# Antibody Fv variants against a Microbacterium Ig-like domain-containing protein

The target is an Ig-like domain-containing protein from Microbacterium.

Target sequence: MLHSIDISQPPPPTAYCVPWVVTRGDRTHPVVMNAGKEAVDFVKVLRSDAQDGRLVDLWGQVLPTETIELCLCDSNVDDVVITIAWFRQRDGLEYVWRFVV

Starting Fv, with the heavy chain (HC) and light chain (LC) each numbered sequentially: VH: QVQLVQSGAEVKKPGASVKVSCKASGYTFTDNDINWVRQATGQGLEWMGWMDPHNGNTGYAQKFQGRVTMTRNTSISTAYMELSSLRSEDTAVYYCAREKQPTVELDFFQLDVWGQGTTVTVSS VL: QSVLTQPPSVSAAPGQKVTISCSGSSSLKGFIFVYWYQQLPGTAPKLLIYSNNKRASGIPDRFSGSKSGTSATLGITGLQTGDEADYYCGTTDFSSGVELVFGGGTKLTVL

Modelled complex:
Amino acid sequence: MLHSIDISQPPPPTAYCVPWVVTRGDRTHPVVMNAGKEAVDFVKVLRSDAQDGRLVDLWGQVLPTETIELCLCDSNVDDVVITIAWFRQRDGLEYVWRFVV
Amino acid sequence: QVQLVQSGAEVKKPGASVKVSCKASGYTFTDNDINWVRQATGQGLEWMGWMDPHNGNTGYAQKFQGRVTMTRNTSISTAYMELSSLRSEDTAVYYCAREKQPTVELDFFQLDVWGQGTTVTVSS
Amino acid sequence: QSVLTQPPSVSAAPGQKVTISCSGSSSLKGFIFVYWYQQLPGTAPKLLIYSNNKRASGIPDRFSGSKSGTSATLGITGLQTGDEADYYCGTTDFSSGVELVFGGGTKLTVL
Repeated sequence: MLHSIDISQPPPPTAYCVPWVVTRGDRTHPVVMNAGKEAVDFVKVLRSDAQDGRLVDLWGQVLPTETIELCLCDSNVDDVVITIAWFRQRDGLEYVWRFVV
Repeated sequence: QVQLVQSGAEVKKPGASVKVSCKASGYTFTDNDINWVRQATGQGLEWMGWMDPHNGNTGYAQKFQGRVTMTRNTSISTAYMELSSLRSEDTAVYYCAREKQPTVELDFFQLDVWGQGTTVTVSS
Repeated sequence: QSVLTQPPSVSAAPGQKVTISCSGSSSLKGFIFVYWYQQLPGTAPKLLIYSNNKRASGIPDRFSGSKSGTSATLGITGLQTGDEADYYCGTTDFSSGVELVFGGGTKLTVL
């Protein structure tokens, strides 16, 4: 959830630019970078494909400019959806972002 | 209308500390990072760090790590920069500047509003 | 030494065009987005150009920016005596964290 509005709630927070930049290369080893200025916490990465496989990687805290390489060598990359979940230090809220390779 | 107003000039001896204030008005203080930049007489700009007034997080230039502390008091919309163990080469004008929120990854450090500057003189 | 190199000075007559260069050293990691600041004598810096070529609010279109590779250029046309100032390029250096770095500055003289 990047932004939501509920009239029974306090005003929504300022819009948040997702910090992730993905370099895809040959598509089997995408590199994910935290391109924000602050660390993000409790980062977990889920890989889902059409074969109902789901793998969870726990990255913990990811610092600014830190890069992490995924290995999708055992996957059909055309069928893989990558989900990143993390907590933003500014507001303590959990965020979710999805991408394909 | 958006304005940053800094505290007045300071004269310090070597080894002392200085704390410069920067009061924001005309916008929601916690929406934008505050950066600190200094400039010695006749010299260029030197970035010192940023501070997120929403949570107090900071990022300091490596040169100042261990000597600089950037804080805020959100109830009075005021940012602070404290520099310790002062030396004569710390004599400079110190600016606070508001960082516009980035809309594209890596496109931060758009310093769109600047304070008037605070002269700090370090002399024996 | 700055990782961004600018000429120390440039000059041109009123009405003419001038360009100010900014070059990133090989030790700089990034040089993705370049910013330009104007500092009039005795005043705080003012943002002119952000994100390589976008003008800040209220900046006239005779100020322009461009970037190619590790080099960036500020262009000023229709020079006025009020343009006499110091000009700084800035960028993010990712070498040891995330730091804003400035060039050494360029003094523009309008004569």

All structures and binding effects here are computed predictions, and none has been tested experimentally.

## Around target A35 and T65

The first candidate is HC N57Y/L106Y, and the model predicts essentially unaltered binding. In the starting Fv, HC N57 in CDR-H2 only grazes target E38 and Q89, while HC L106 in CDR-H3 rests against target A35. The variant cannot be placed on the target with confidence, so there is no telling what either tyrosine does. The starting Fv remains the parent sequence, meaning the best design so far and the one that receives the next swaps.

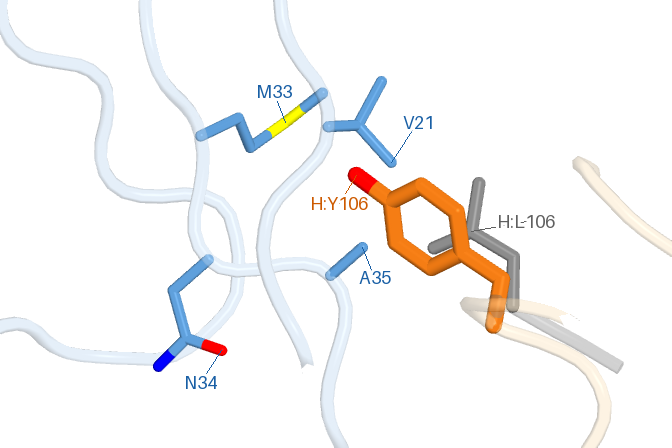
HC L106Y beside target V21, M33, N34 and A35, with the old side chain in gray, the new one in orange and target residues in blue. Throughout, dashed lines are the polar contacts of just the one model drawn; only those that persist from model to model count as bonds in the text.

The LC F94Y candidate's predicted affinity increases. In CDR-L3, LC F94 lies against target T65, whereas the tyrosine sits on target A35 and hydrogen bonds to its backbone. Tyrosine keeps the aromatic ring and adds a hydroxyl, so the likely benefit is a polar anchor on a side chain that can still pack. LC Y94 joins the parent sequence.

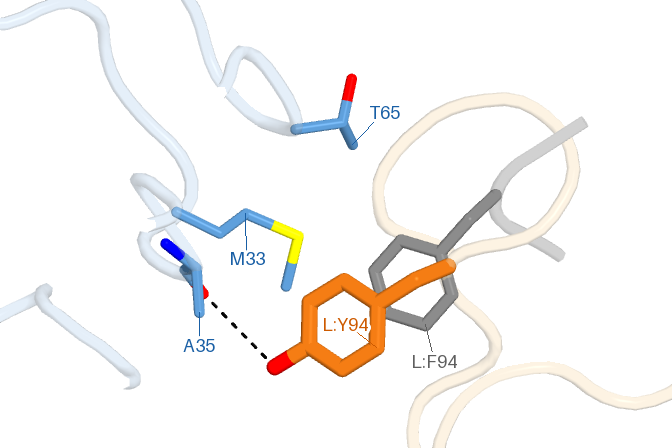
LC F94Y with target M33, A35 and T65.

The binder bearing LC Y94T is expected to stick less well than the parent sequence. No reliable bound structure emerges to compare with the tyrosine's packing and hydrogen bond at target A35. Threonine also has a hydroxyl, but it is probably too short to reach the same backbone, and it has no ring to cover the surface. LC Y94 stays.

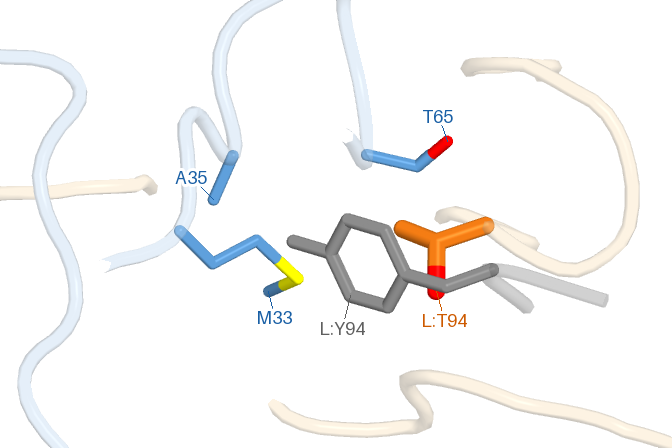
LC Y94T with target M33, A35 and T65.

## Around target K37 and R90

For HC E99T/LC G97V, computed affinity is far lower than that of the parent sequence. Before the swaps, HC E99 in CDR-H3 forms a salt bridge with target K37, and LC G97 in CDR-L3 brushes target T65. The variant's placement is too uncertain to read contacts from. Removing the charge that pairs with the lysine is a plausible cause, but valine may also strain a loop that relies on glycine's flexibility. Neither swap is kept.

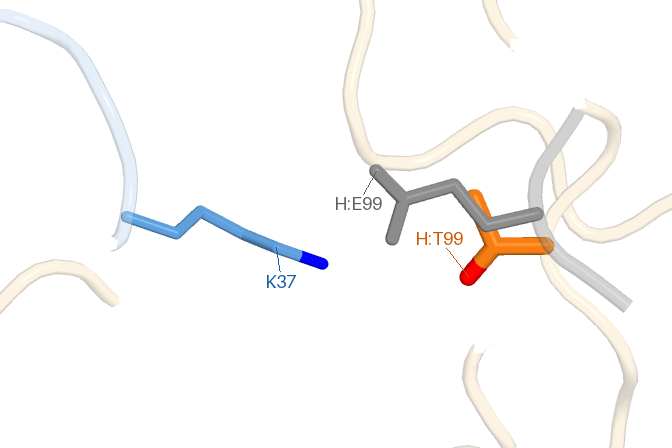
HC E99T with target K37.

Introducing HC D52Y raises predicted affinity by a large margin. The CDR-H2 aspartate forms a salt bridge with target R90, and the tyrosine packs against that arginine instead. The gain comes despite losses elsewhere: the HC T30 backbone hydrogen bond to target R90, HC H54 packing against the same residue, and HC P102 packing against target C17.

An aromatic ring is a good partner for arginine's flat guanidinium group, and it costs less to take out of water than a carboxylate. The aspartate also lies near target E38 in the starting model, so relief of charge repulsion may contribute. HC Y52 is carried forward.

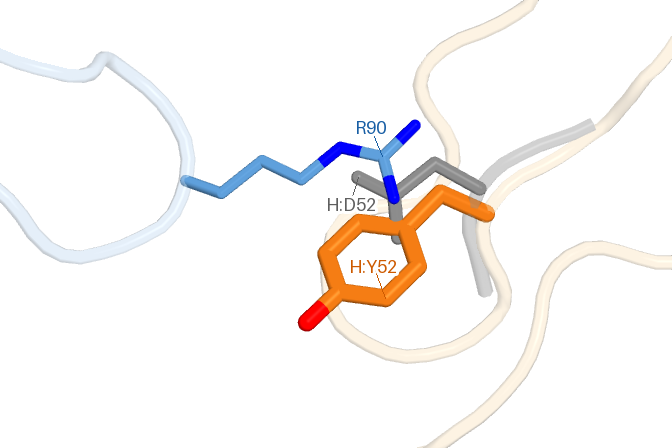
HC D52Y with target R90.

For HC V104T/LC V98G, the model predicts impaired binding. HC position 104 in CDR-H3 skims target C17 as either valine or threonine. In CDR-L3, LC V98 leans on target K37, while the glycine has only a faint contact with target T65. HC F109 also loses its packing against target K37. A less enclosed lysine could explain the drop, although the two swaps are not tested separately. The parent sequence is unchanged.

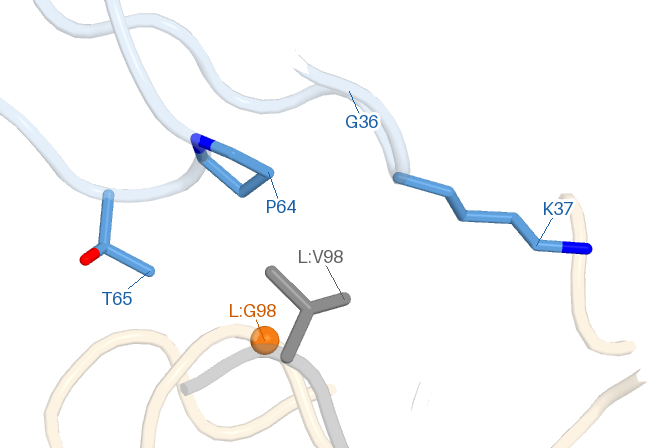
LC V98G with target G36, K37, P64 and T65.

The HC E99Q candidate's modeled affinity decreases. Glutamine still reaches target K37, but the salt bridge becomes a hydrogen bond, and new packing of HC E105 against target C17 does not make up for it. Because glutamine is nearly the same size and shape as glutamate, this single swap suggests that the negative charge itself matters. HC E99 stays.

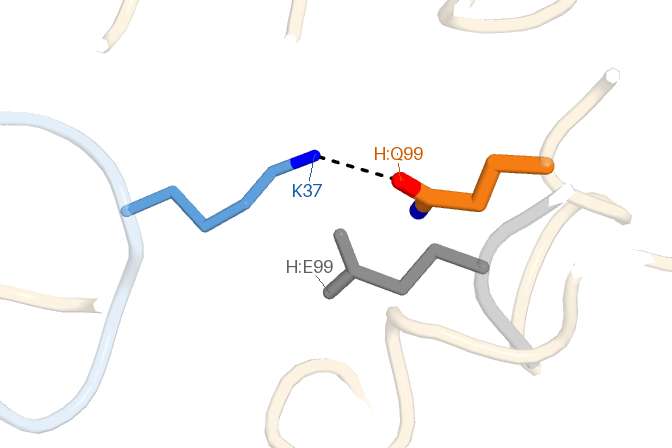
HC E99Q with target K37.

## CDR-H3 and the light-chain loops

The binder bearing HC F108L/LC G97N is predicted to hold the target better than the parent sequence. Leucine at HC 108 in CDR-H3 covers target G36 and K37, just as phenylalanine does. LC N97, like the glycine, hardly meets target T65, and LC V98 stops packing against target K37. These contacts do not explain the gain or show which swap provides it. Both enter the parent sequence.

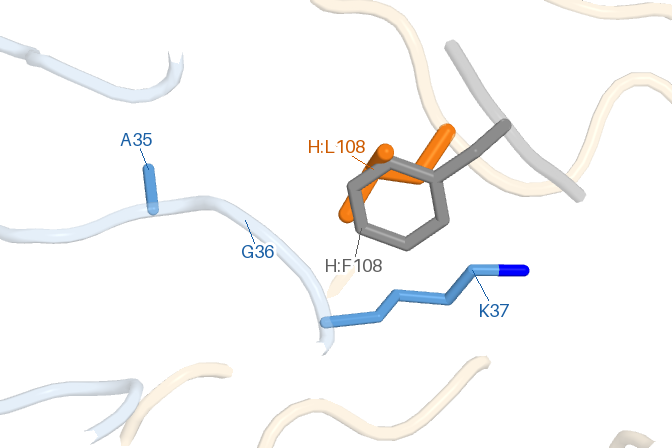
HC F108L with target A35, G36 and K37.

With HC Q101P/LC F33D, computed affinity is higher than that of the parent sequence. HC Q101 in CDR-H3 has glancing contacts with target P13 and A15, and the proline has no lasting contact at all. LC position 33 in CDR-L1 makes no consistent contact before or after the swap.

What does appear is packing between HC L106 and target C17. Proline restricts the backbone and might hold CDR-H3 in a useful shape, but an indirect effect of LC D33 is also possible. Both swaps are carried forward.

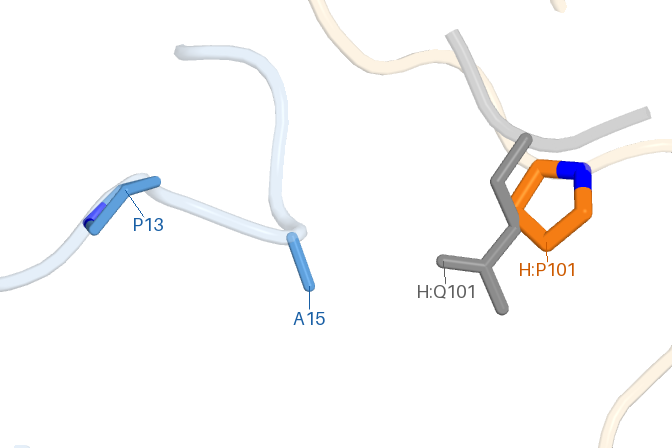
HC Q101P with target P13 and A15.

Introducing HC P102Y/LC V98L lowers predicted affinity. In the current parent sequence, HC P102 in CDR-H3 rests on target C17, and tyrosine does the same. LC V98 only fringes target G36, K37, P64 and T65, whereas the longer leucine packs against the lysine. The contacts alone give no reason for a loss. Giving up proline's rigidity or crowding the interface might be responsible, and the pair is dropped.

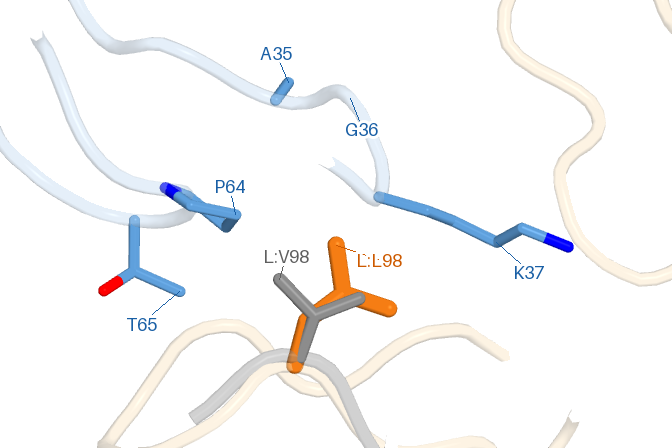
LC V98L with target A35, G36, K37, P64 and T65.

## CDR-H2 and CDR-L3

For HC Y52D/LC Y94F, which restores two starting residues, the model predicts severely impaired binding. HC D52 keeps the packing against target R90 and regains the salt bridge, but target E38 loses both its packing with HC W50 and its hydrogen bond with HC N57. LC F94 covers target M33, A35 and T65 as the tyrosine now does, without the hydrogen bond to the target A35 backbone.

The result agrees with the earlier single swaps at these positions. It also shows that a candidate can gain a salt bridge and still fare much worse in the prediction. Both tyrosines stay.

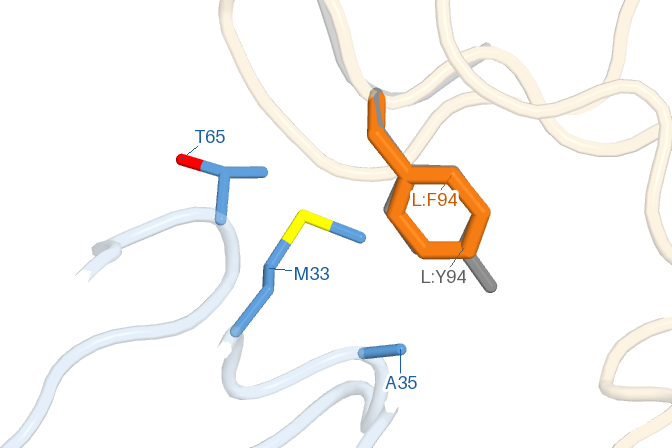
LC Y94F with target M33, A35 and T65.

The HC Y52F candidate's predicted affinity is roughly maintained. Phenylalanine lies against target R90 just as tyrosine does, which suggests that the ring does the work here and the hydroxyl adds little. Compare LC 94, where the same hydroxyl has a backbone partner and adding it improves the prediction. With no clear gain, the parent sequence keeps HC Y52.

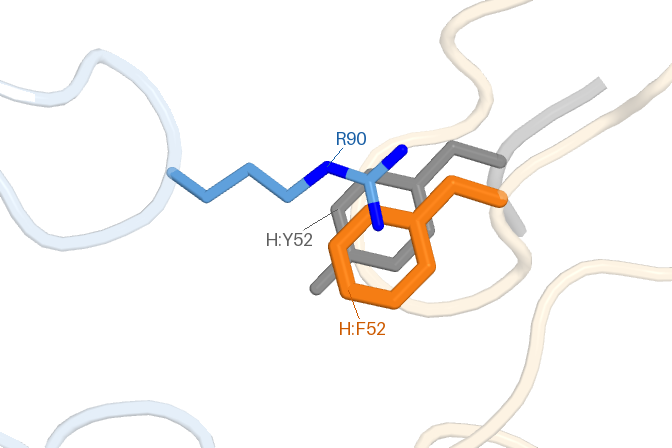
HC Y52F with target R90.

## Target K37 and the stretch from C17 to V21

The binder bearing HC E99D/LC V98D is expected to stick far less well than the parent sequence. The swaps alter the glutamate that pairs with target K37 and a valine at the edge of target G36, K37, P64 and T65. Modeling gives no trustworthy complex, so any explanation is tentative. Aspartate keeps the charge at HC 99 but is one methylene shorter and may reach the lysine poorly. Another carboxylate at LC 98 could also repel the acids already gathered there. Neither swap is kept.

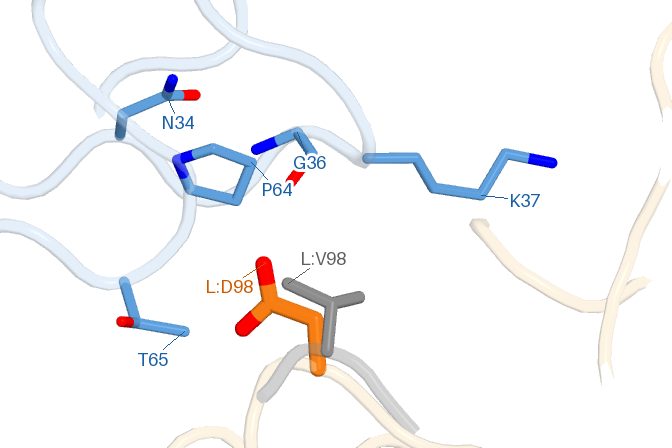
LC V98D, with the variant overlaid on the parent sequence's pose, beside target N34, G36, K37, P64 and T65.

For HC D33Y/LC I32W, computed affinity is far below that of the parent sequence. HC D33 in CDR-H1 forms salt bridges with both target K37 and R90, whereas tyrosine merely packs against the lysine. In CDR-L1, LC I32 sits on target V21, and tryptophan extends that contact to target M33.

HC L108 gains a backbone hydrogen bond to target K37, but HC W50 and N57 let go of target E38, and LC Y94 no longer packs against target T65. The lost salt bridges are a likely cause, though two bulky rings may also displace their neighbors. The parent sequence stays as it is.

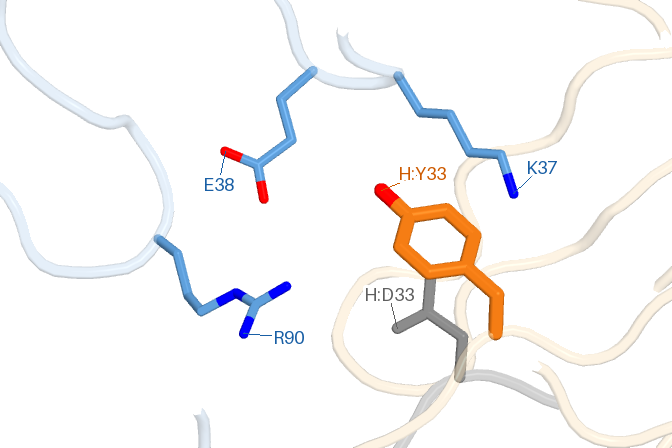
HC D33Y with target K37, E38 and R90.

Introducing HC L106I/LC S96T leaves predicted affinity about the same. HC L106 packs against target C17, P19 and A35, while isoleucine makes lighter contacts spread over target C17 through V21 and A35. In CDR-L3, LC position 96 just brushes target T65 as either serine or threonine. These conservative swaps appear to be tolerated together, but they offer no advantage and are not carried forward.

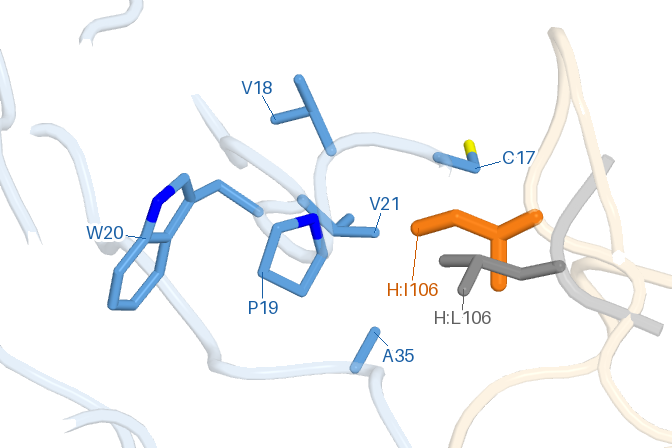
HC L106I with target C17, V18, P19, W20, V21 and A35.

## The interface as a whole

The best design in the series carries HC D52Y/Q101P/F108L and LC F33D/F94Y/G97N. It is predicted to bind far better than the starting Fv, and its interface is modeled with confidence.

Its sequence: VH: QVQLVQSGAEVKKPGASVKVSCKASGYTFTDNDINWVRQATGQGLEWMGWMYPHNGNTGYAQKFQGRVTMTRNTSISTAYMELSSLRSEDTAVYYCAREKPPTVELDLFQLDVWGQGTTVTVSS VL: QSVLTQPPSVSAAPGQKVTISCSGSSSLKGFIDVYWYQQLPGTAPKLLIYSNNKRASGIPDRFSGSKSGTSATLGITGLQTGDEADYYCGTTDYSSNVELVFGGGTKLTVL

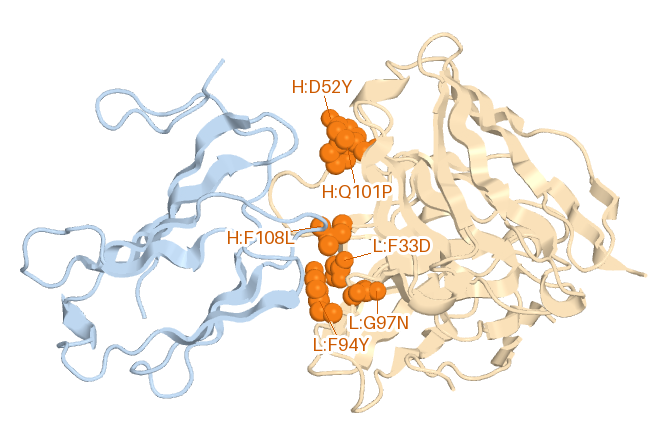
The whole final complex, with the target in pale blue, the binder in pale orange and side chains that differ from the start as orange spheres.

The predictions favor a binder that surrounds target K37 with both negative charge and nonpolar surface. HC D33 and E99 supply the salt bridges, while HC W50, L108 and F109 pack around the lysine. Next to it, target E38 is held by HC W50 and a hydrogen bond from HC N57. Target R90 pairs with HC D33 and is best served by an aromatic ring at HC 52, where tyrosine and phenylalanine do about equally well.

At target M33, A35 and T65, the models prefer tyrosine at LC 94, which offers both a ring and a hydrogen bond to the target backbone. Nonpolar side chains at HC 102, HC 106 and LC 32 cover target C17, P19 and V21. HC L108/LC N97 and HC P101/LC D33 are favored as pairs, with their individual contributions unresolved.

The predictions argue against neutralizing HC E99, placing aspartate at HC 52, or giving up the ring or hydroxyl of LC Y94. On the weaker evidence of paired swaps, they also discourage shortening HC E99, putting tyrosine at HC 33 or HC 102, enlarging LC I32 to tryptophan, and replacing LC V98 with glycine, leucine or aspartate.